# Substitutions in a minibinder against a Salarchaeum DUF371 protein

The target is a DUF371 domain-containing protein from Salarchaeum.

Target sequence: MEEVVHARGHENVSAEHASTFEVTTDDYLTPAGDCILAIDADRAPSDFSREFVDACQDTDSTITVVLETPDERVTITGSGHPDLAFENQRGHVGRTSTYVDDRTIMVDADAAAADLPRDFVTSLADGAPLTMALRVE

Starting minibinder: QKERRKESQEKLRFLFENFDKFDPDTQEELLRALELSKKANSVEEQEELEDVVDELYSTYVNRLLAQ

Co-folded model of the target and the binder:
């Protein structure tokens, strides 16, 4: 099962946050937002189908996030959690921890913003379009 | 650990000093982080709280500066 989000990078993307990554529907980014990889997302967690959300709420589920720019593709793997509500209307947050709020799209992620290849981050800082595909198994 | 906890408390205080400037959803998330701060008992719970506060600071200071 898959949900797809289209967004774009921004000149202030640094991807230096050590425990999370974020894709937001907001249309701005300042240097303070060091977890944010992309802005102008066309969908929020609240836009995902019930079937997808139900699948993510299984403790044994695996959530895979595929981040893709025109030239590069990065895959982040983590887990579902029964408290993943997908109710936030603004931002998607992947977490290396097990903390869940309504922005959280995966827990136990194997990478955060700071772990992404620096050439991938540079493409985002040049304003590259970003596709985020969330897959649950 | 004491220095990281002190930094997290200072970040959380800053966020609450600016509480009225945030939308209701952000205000609710900040209140939830305060509840976690009061309940953290173990090293593991404290480290998760510090990660949460660090991310909230990043995201919400970003929003504040964009105003």
């Amino acid at each position: 099962m898959e949900e797809v989000v289209h967004a774009r990078g921004h000149e202030n993307v640094s991807a230096e946050h050590a425990s999370t990554f974020e894709v937001t529907t907001d249309d701005y980014l300042t240097p303070a937002g060091d977890c944010i990889l992309a802005i102008d997302a066309d969908r929020a967690p609240s836009d995902f189908s019930r079937e997808f959300v139900d699948a993510c709420q299984d403790t044994d589920s695996t959530i895979t996030v595929v981040l893709e720019t025109p030239d590069e593709r990065v895959t982040i793997t983590g887990s579902g959690h029964p408290d993943l509500a997908f109710e936030n209307q603004r931002g998607h947050v992947g977490r290396t921890s097990t903390y869940v709020d309504d922005r959280t799209i995966m827990v136990d992620a194997d990478a955060a913003a700071a772990d992404l290849p620096r050439d991938f981050v540079t493409s985002l800082a040049d304003g590259a379009p970003l596709t985020m595909a969330l897959r649950v198994e | 650990q004491k220095e990281r906890r002190k930094e997290s408390q200072e970040k959380l205080r800053f966020l609450f000093e600016n509480f009225d400037k945030f939308d209701p959803d952000t205000q609710e998330e900040l209140l939830r982080a305060l509840e976690l701060s009061k309940k953290a008992n173990s090293v593991e719970e404290q480290e998760e709280l510090e990660d949460v506060v660090d991310e909230l600071y990043s995201t919400y200071v970003n929003r504040l500066l964009a105003q």

The structures and effects on binding described here come from a prediction model, so they are plausible guesses rather than measurements.

## D54L

What happens when leucine replaces D54, a residue in the binder's third helix that only grazes target H17? The mutant comes out about level in the prediction. Leucine is just as loosely engaged with H17, apparently adding little, and the starting design remains the parent sequence.

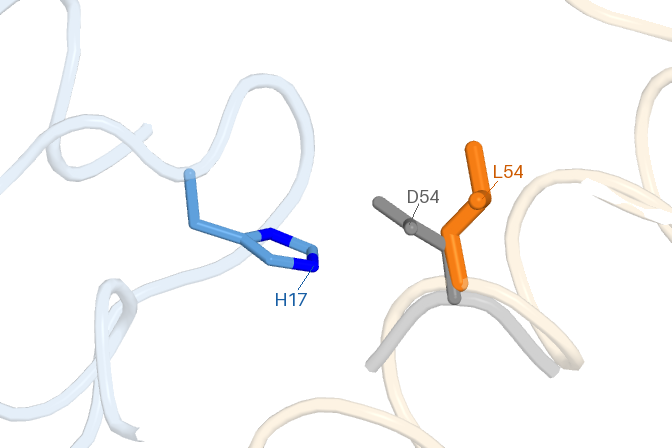
D54L beside target H17, with the old side chain in gray, the new one in orange and target residues in blue. Throughout, dashed lines are the polar contacts of just the one model drawn; some don't hold up in repeat predictions, and the text doesn't count them.

## Y60P

Can proline stand in for Y60, which brushes target R103 from the same helix? The substitution is predicted to destabilize the complex, and the binder's placement becomes uncertain. Proline cannot donate a backbone hydrogen bond, so it probably disrupts the helix.

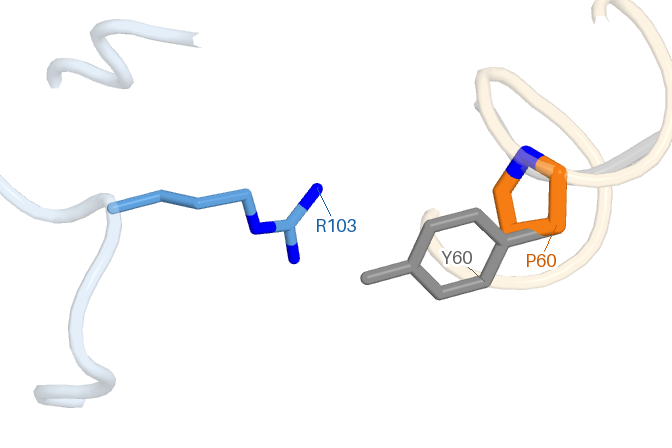
Y60P near target R103.

## N62Y

Binder N62 hydrogen-bonds to the side chain and backbone of target T30 and rests against target A32 and G33. How does tyrosine fare there? It comes out far behind in the prediction, with no reliable binding arrangement. A bulky ring probably cannot reproduce the small amide's fit against this loop.

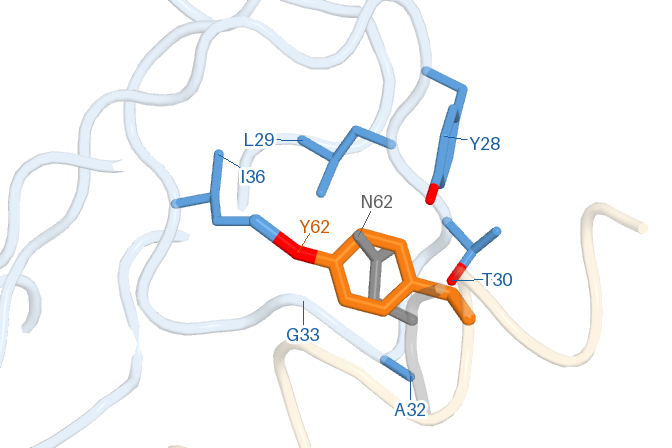
N62Y with target Y28, L29, T30, A32, G33 and I36.

## E48L

What if E48, a third-helix glutamate hydrogen-bonded to target T98, becomes leucine? This is predicted to stabilize the complex greatly, and the mutant becomes the parent sequence.

Leucine makes only light contact with target S97 and Y99, and binder D23 loses its salt bridge to target R90, so the contacts hardly explain the gain. Removing a negative charge near an acidic target may help, as may leucine's preference for helices.

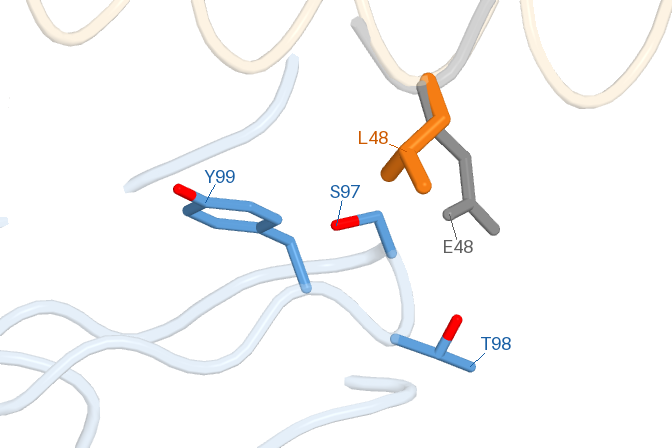
E48L beside target S97, T98 and Y99.

## V61G

Binder V61 leans against target A32. What does removing its side chain do? The mutant falls far behind the parent sequence in the prediction. Glycine scarcely reaches that alanine, and although binder Y57 now contacts it, S58 and N62 lose their hold on it. Lost nonpolar contact and a floppier helix are the likely causes.

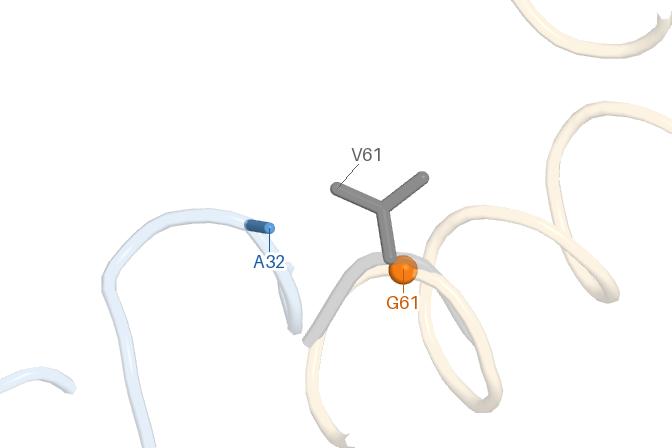
V61G opposite target A32.

## D54L with L48 in place

In the current parent sequence, the backbone of D54 hydrogen-bonds to target H17. What does leucine do in this setting? It is predicted to destabilize the complex severely.

L54 only skims H17, binder E55 loses its own backbone bond to that histidine, and binder D51 leaves target S19. New polar contacts appear elsewhere, suggesting that the binder shifts. A substitution's effect can evidently depend on the surrounding sequence.

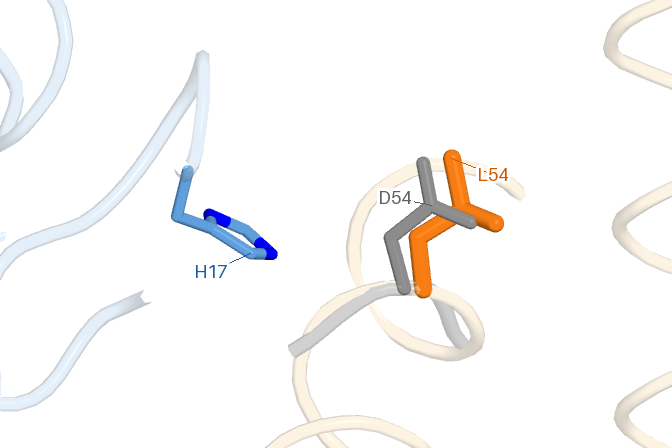
D54L near target H17 in the binder carrying L48.

## L48P + S58I

Binder L48 lightly touches target S97 and Y99, while S58 hydrogen-bonds to the backbone of target A32, D34 and C35 and to the D34 side chain. How do proline and isoleucine do in their places? The pair comes out far behind, and the prediction cannot settle on a placement. Either could be responsible, since proline strains helices and isoleucine lacks serine's hydroxyl.

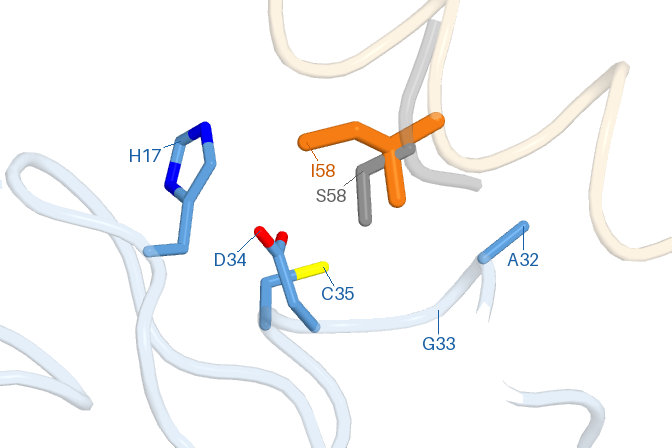
S58I with target H17, A32, G33, D34 and C35.

## L36I

L36, in the binder's second helix, sits against target Y99. Does it matter which isomer fills the spot? Isoleucine comes out behind in the prediction. It still meets Y99, and the salt bridge from binder D23 to target R90 returns, so the contacts leave the loss unexplained. Branching next to the backbone may suit the helix less well.

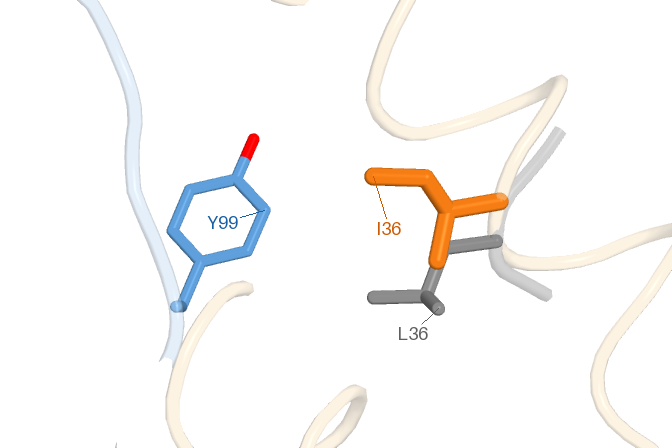
L36I against target Y99.

## E29D + R32I

In the second helix, binder E29 forms a salt bridge with target R103, close to the acidic D101 and D102, and binder R32 hydrogen-bonds to the backbone of target V100. What follows from changing both? The mutant is predicted to destabilize the complex considerably.

The shorter D29 loses the salt bridge but stays near the target's acids, while I32 gives up the hydrogen bond and just grazes target Y99. Repulsion without a compensating bridge is a plausible cause, though the substitutions cannot be separated.

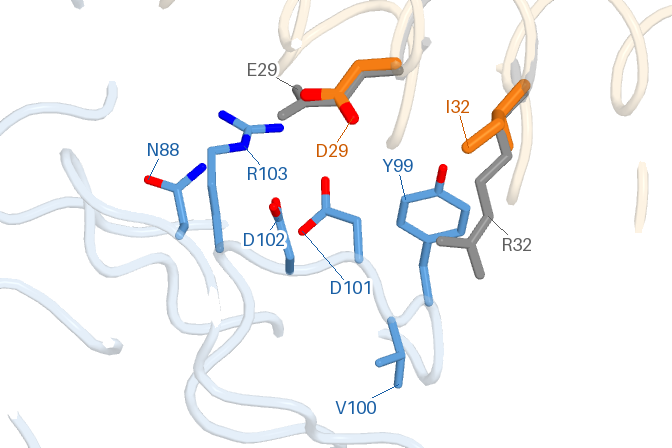
E29D + R32I with target N88, Y99, V100, D101, D102 and R103.

## R32A + E55D

Binder E55 bridges to target R95 and R103, lies against T20 and bonds through its backbone to H17, with the target's acidic E22 and D101 nearby. What if it is shortened while R32, bonded to the backbone of target V100, becomes alanine? The mutant comes out far ahead in the prediction and takes over as the parent sequence.

D55 loses the H17 bond but keeps both salt bridges, adds a hydrogen bond to T20 and is no longer close to D101. Binder T59 also gains a bond to target R103, while the new alanine hardly touches Y99. The shorter acid may fit this charged patch better, but neither substitution can take the credit alone.

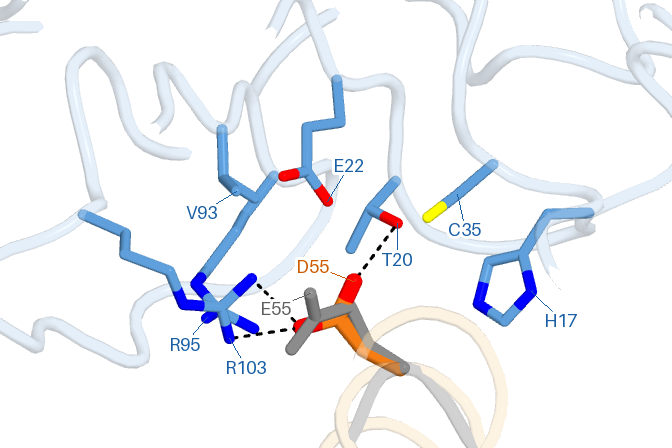
E55D among target H17, T20, E22, C35, V93, R95 and R103.

## A66R

Near the binder's C-terminus, A66 rests on target Y28. How does a long, positive side chain behave here? Arginine is predicted to destabilize the complex sharply, even though it keeps the Y28 contact and forms a salt bridge with target D27. Binder S58 and N62 both lose contact with target A32, so the extra bulk may nudge the helix out of position.

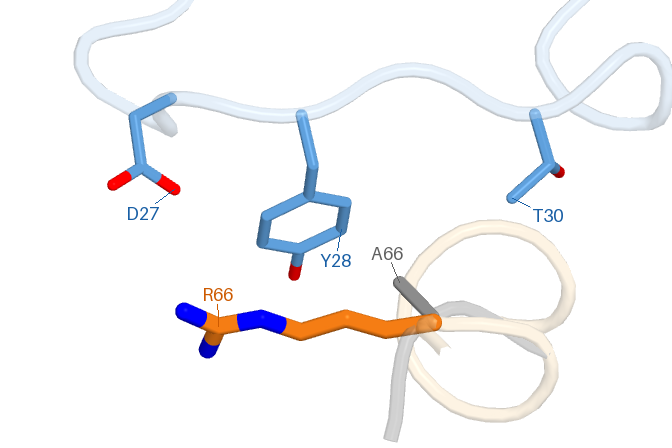
A66R with target D27, Y28 and T30.

## R63E

Binder R63 lies against target R90, putting like charges together. What does reversing its charge do? The substitution is predicted to stabilize the complex and is carried into the parent sequence.

E63 forms a salt bridge with R90 and contacts target Y28. Binder D23 regains its bridge to R90, and N62 now also reaches target Y28 and L29. Turning repulsion into attraction probably lets this end of the helix settle closer.

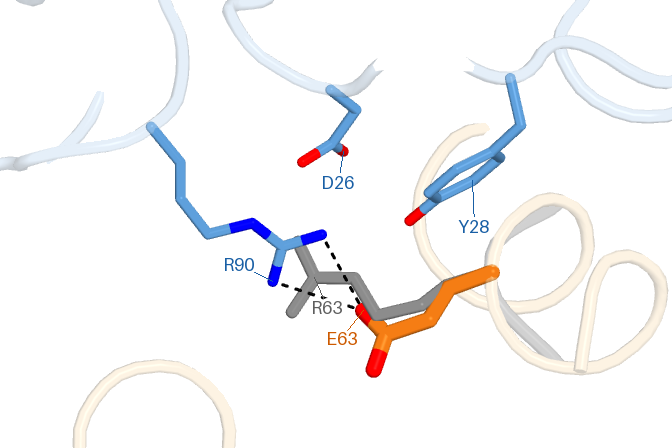
R63E with target D26, Y28 and R90.

## L36M + D54L

Binder L36 and D54 now make only glancing contact with target Y99 and H17, respectively. What about methionine and leucine at these sites? Together they come out far behind in the prediction, leaving no dependable model of the complex. The old contacts are too faint to explain this, and although D54L has done badly alone in one background, methionine may also contribute.

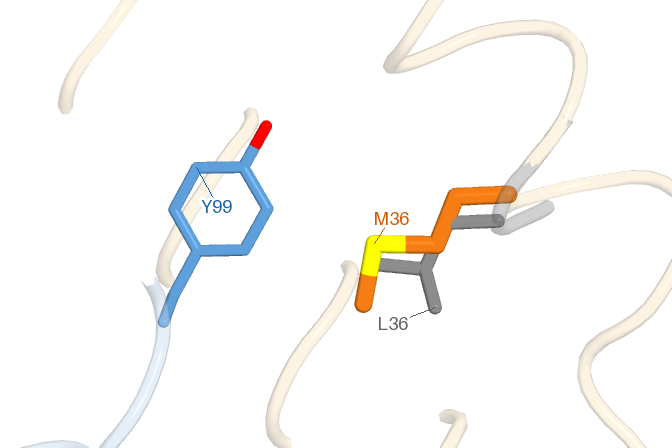
L36M beside target Y99.

## Y60F

In the current parent sequence, Y60 hydrogen-bonds to target R103. What happens without its hydroxyl? The prediction puts the mutant far behind. Phenylalanine makes no lasting contact with the target, and binder S58, N62 and E63 each lose part of their grip. The hydroxyl probably helps hold this stretch of helix in place.

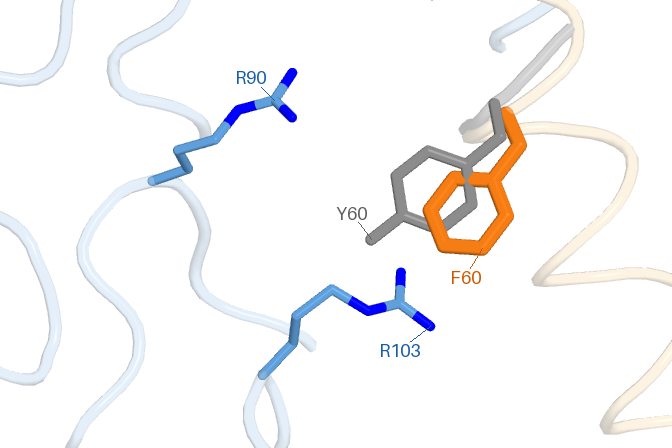
Y60F with target R90 and R103.

## N62L

Binder N62 now nestles among target Y28, L29, A32 and G33 while still hydrogen-bonding to T30. Can a nonpolar residue of similar size take over? Leucine is predicted to destabilize the complex heavily, and the docking becomes uncertain. Together with the tyrosine result, this suggests that the site needs the amide's hydrogen bonds as well as a compact shape.

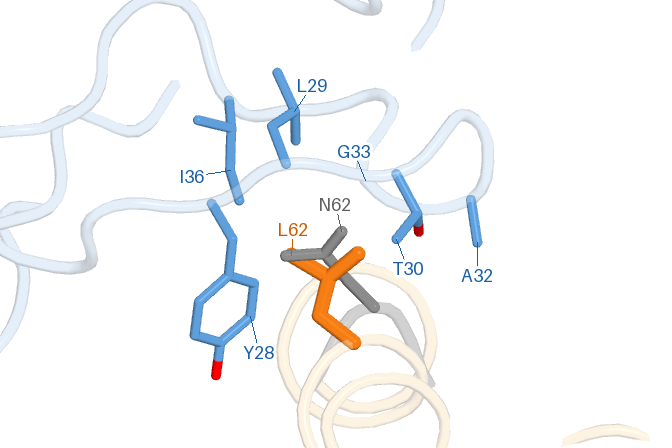
N62L with target Y28, L29, T30, A32, G33 and I36.

## E29H

Binder E29 pairs with target R103 but also sits near the negative D101. How does histidine compare? It comes out behind in the prediction. H29 hydrogen-bonds to target D102 and lies against R103, but the salt bridge is gone, as is the bond from binder T59 to R103. That bridge seems worth more than relief from the neighboring acid.

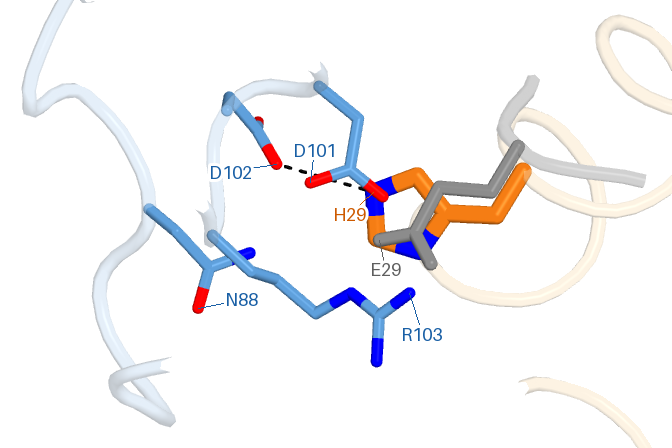
E29H with target N88, D101, D102 and R103.

## What the target asks of a binder

The best design carries R32A + E48L + E55D + R63E. It comes out far ahead of the start in the prediction, with a confidently modelled interface.

Final minibinder: QKERRKESQEKLRFLFENFDKFDPDTQEELLAALELSKKANSVEEQELLEDVVDDLYSTYVNELLAQ

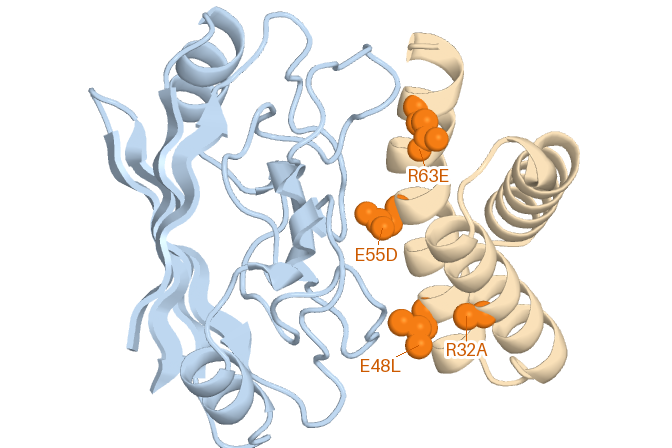
The final complex, with the target in pale blue, the binder in pale orange and side chains that differ from the start as orange spheres.

The predictions favor a third helix that meets the target loop from Y28 to C35 with compact side chains. Binder S58 and N62 supply hydrogen bonds, largely to the loop's backbone, while V61 and A66 provide small nonpolar contacts with target A32 and Y28.

They also favor acids facing the target's arginines: binder D55 for R95 and R103, E29 for R103, and E63 and D23 for R90. The hydroxyls of binder T59 and Y60 complete the network around R103. Near target Y99, where binder V52 makes contact, leucine is the preferred residue among those tried at binder positions 36 and 48. Alanine at binder position 32 is supported only in combination with D55.

The predictions argue against proline or glycine in the third helix, hydrophobic replacements for N62 or D54, a long arginine at position 66 and positive charge opposite target R90. Above all, they favor preserving the fit against the target loop, whose disturbance a new contact elsewhere does not appear to repay.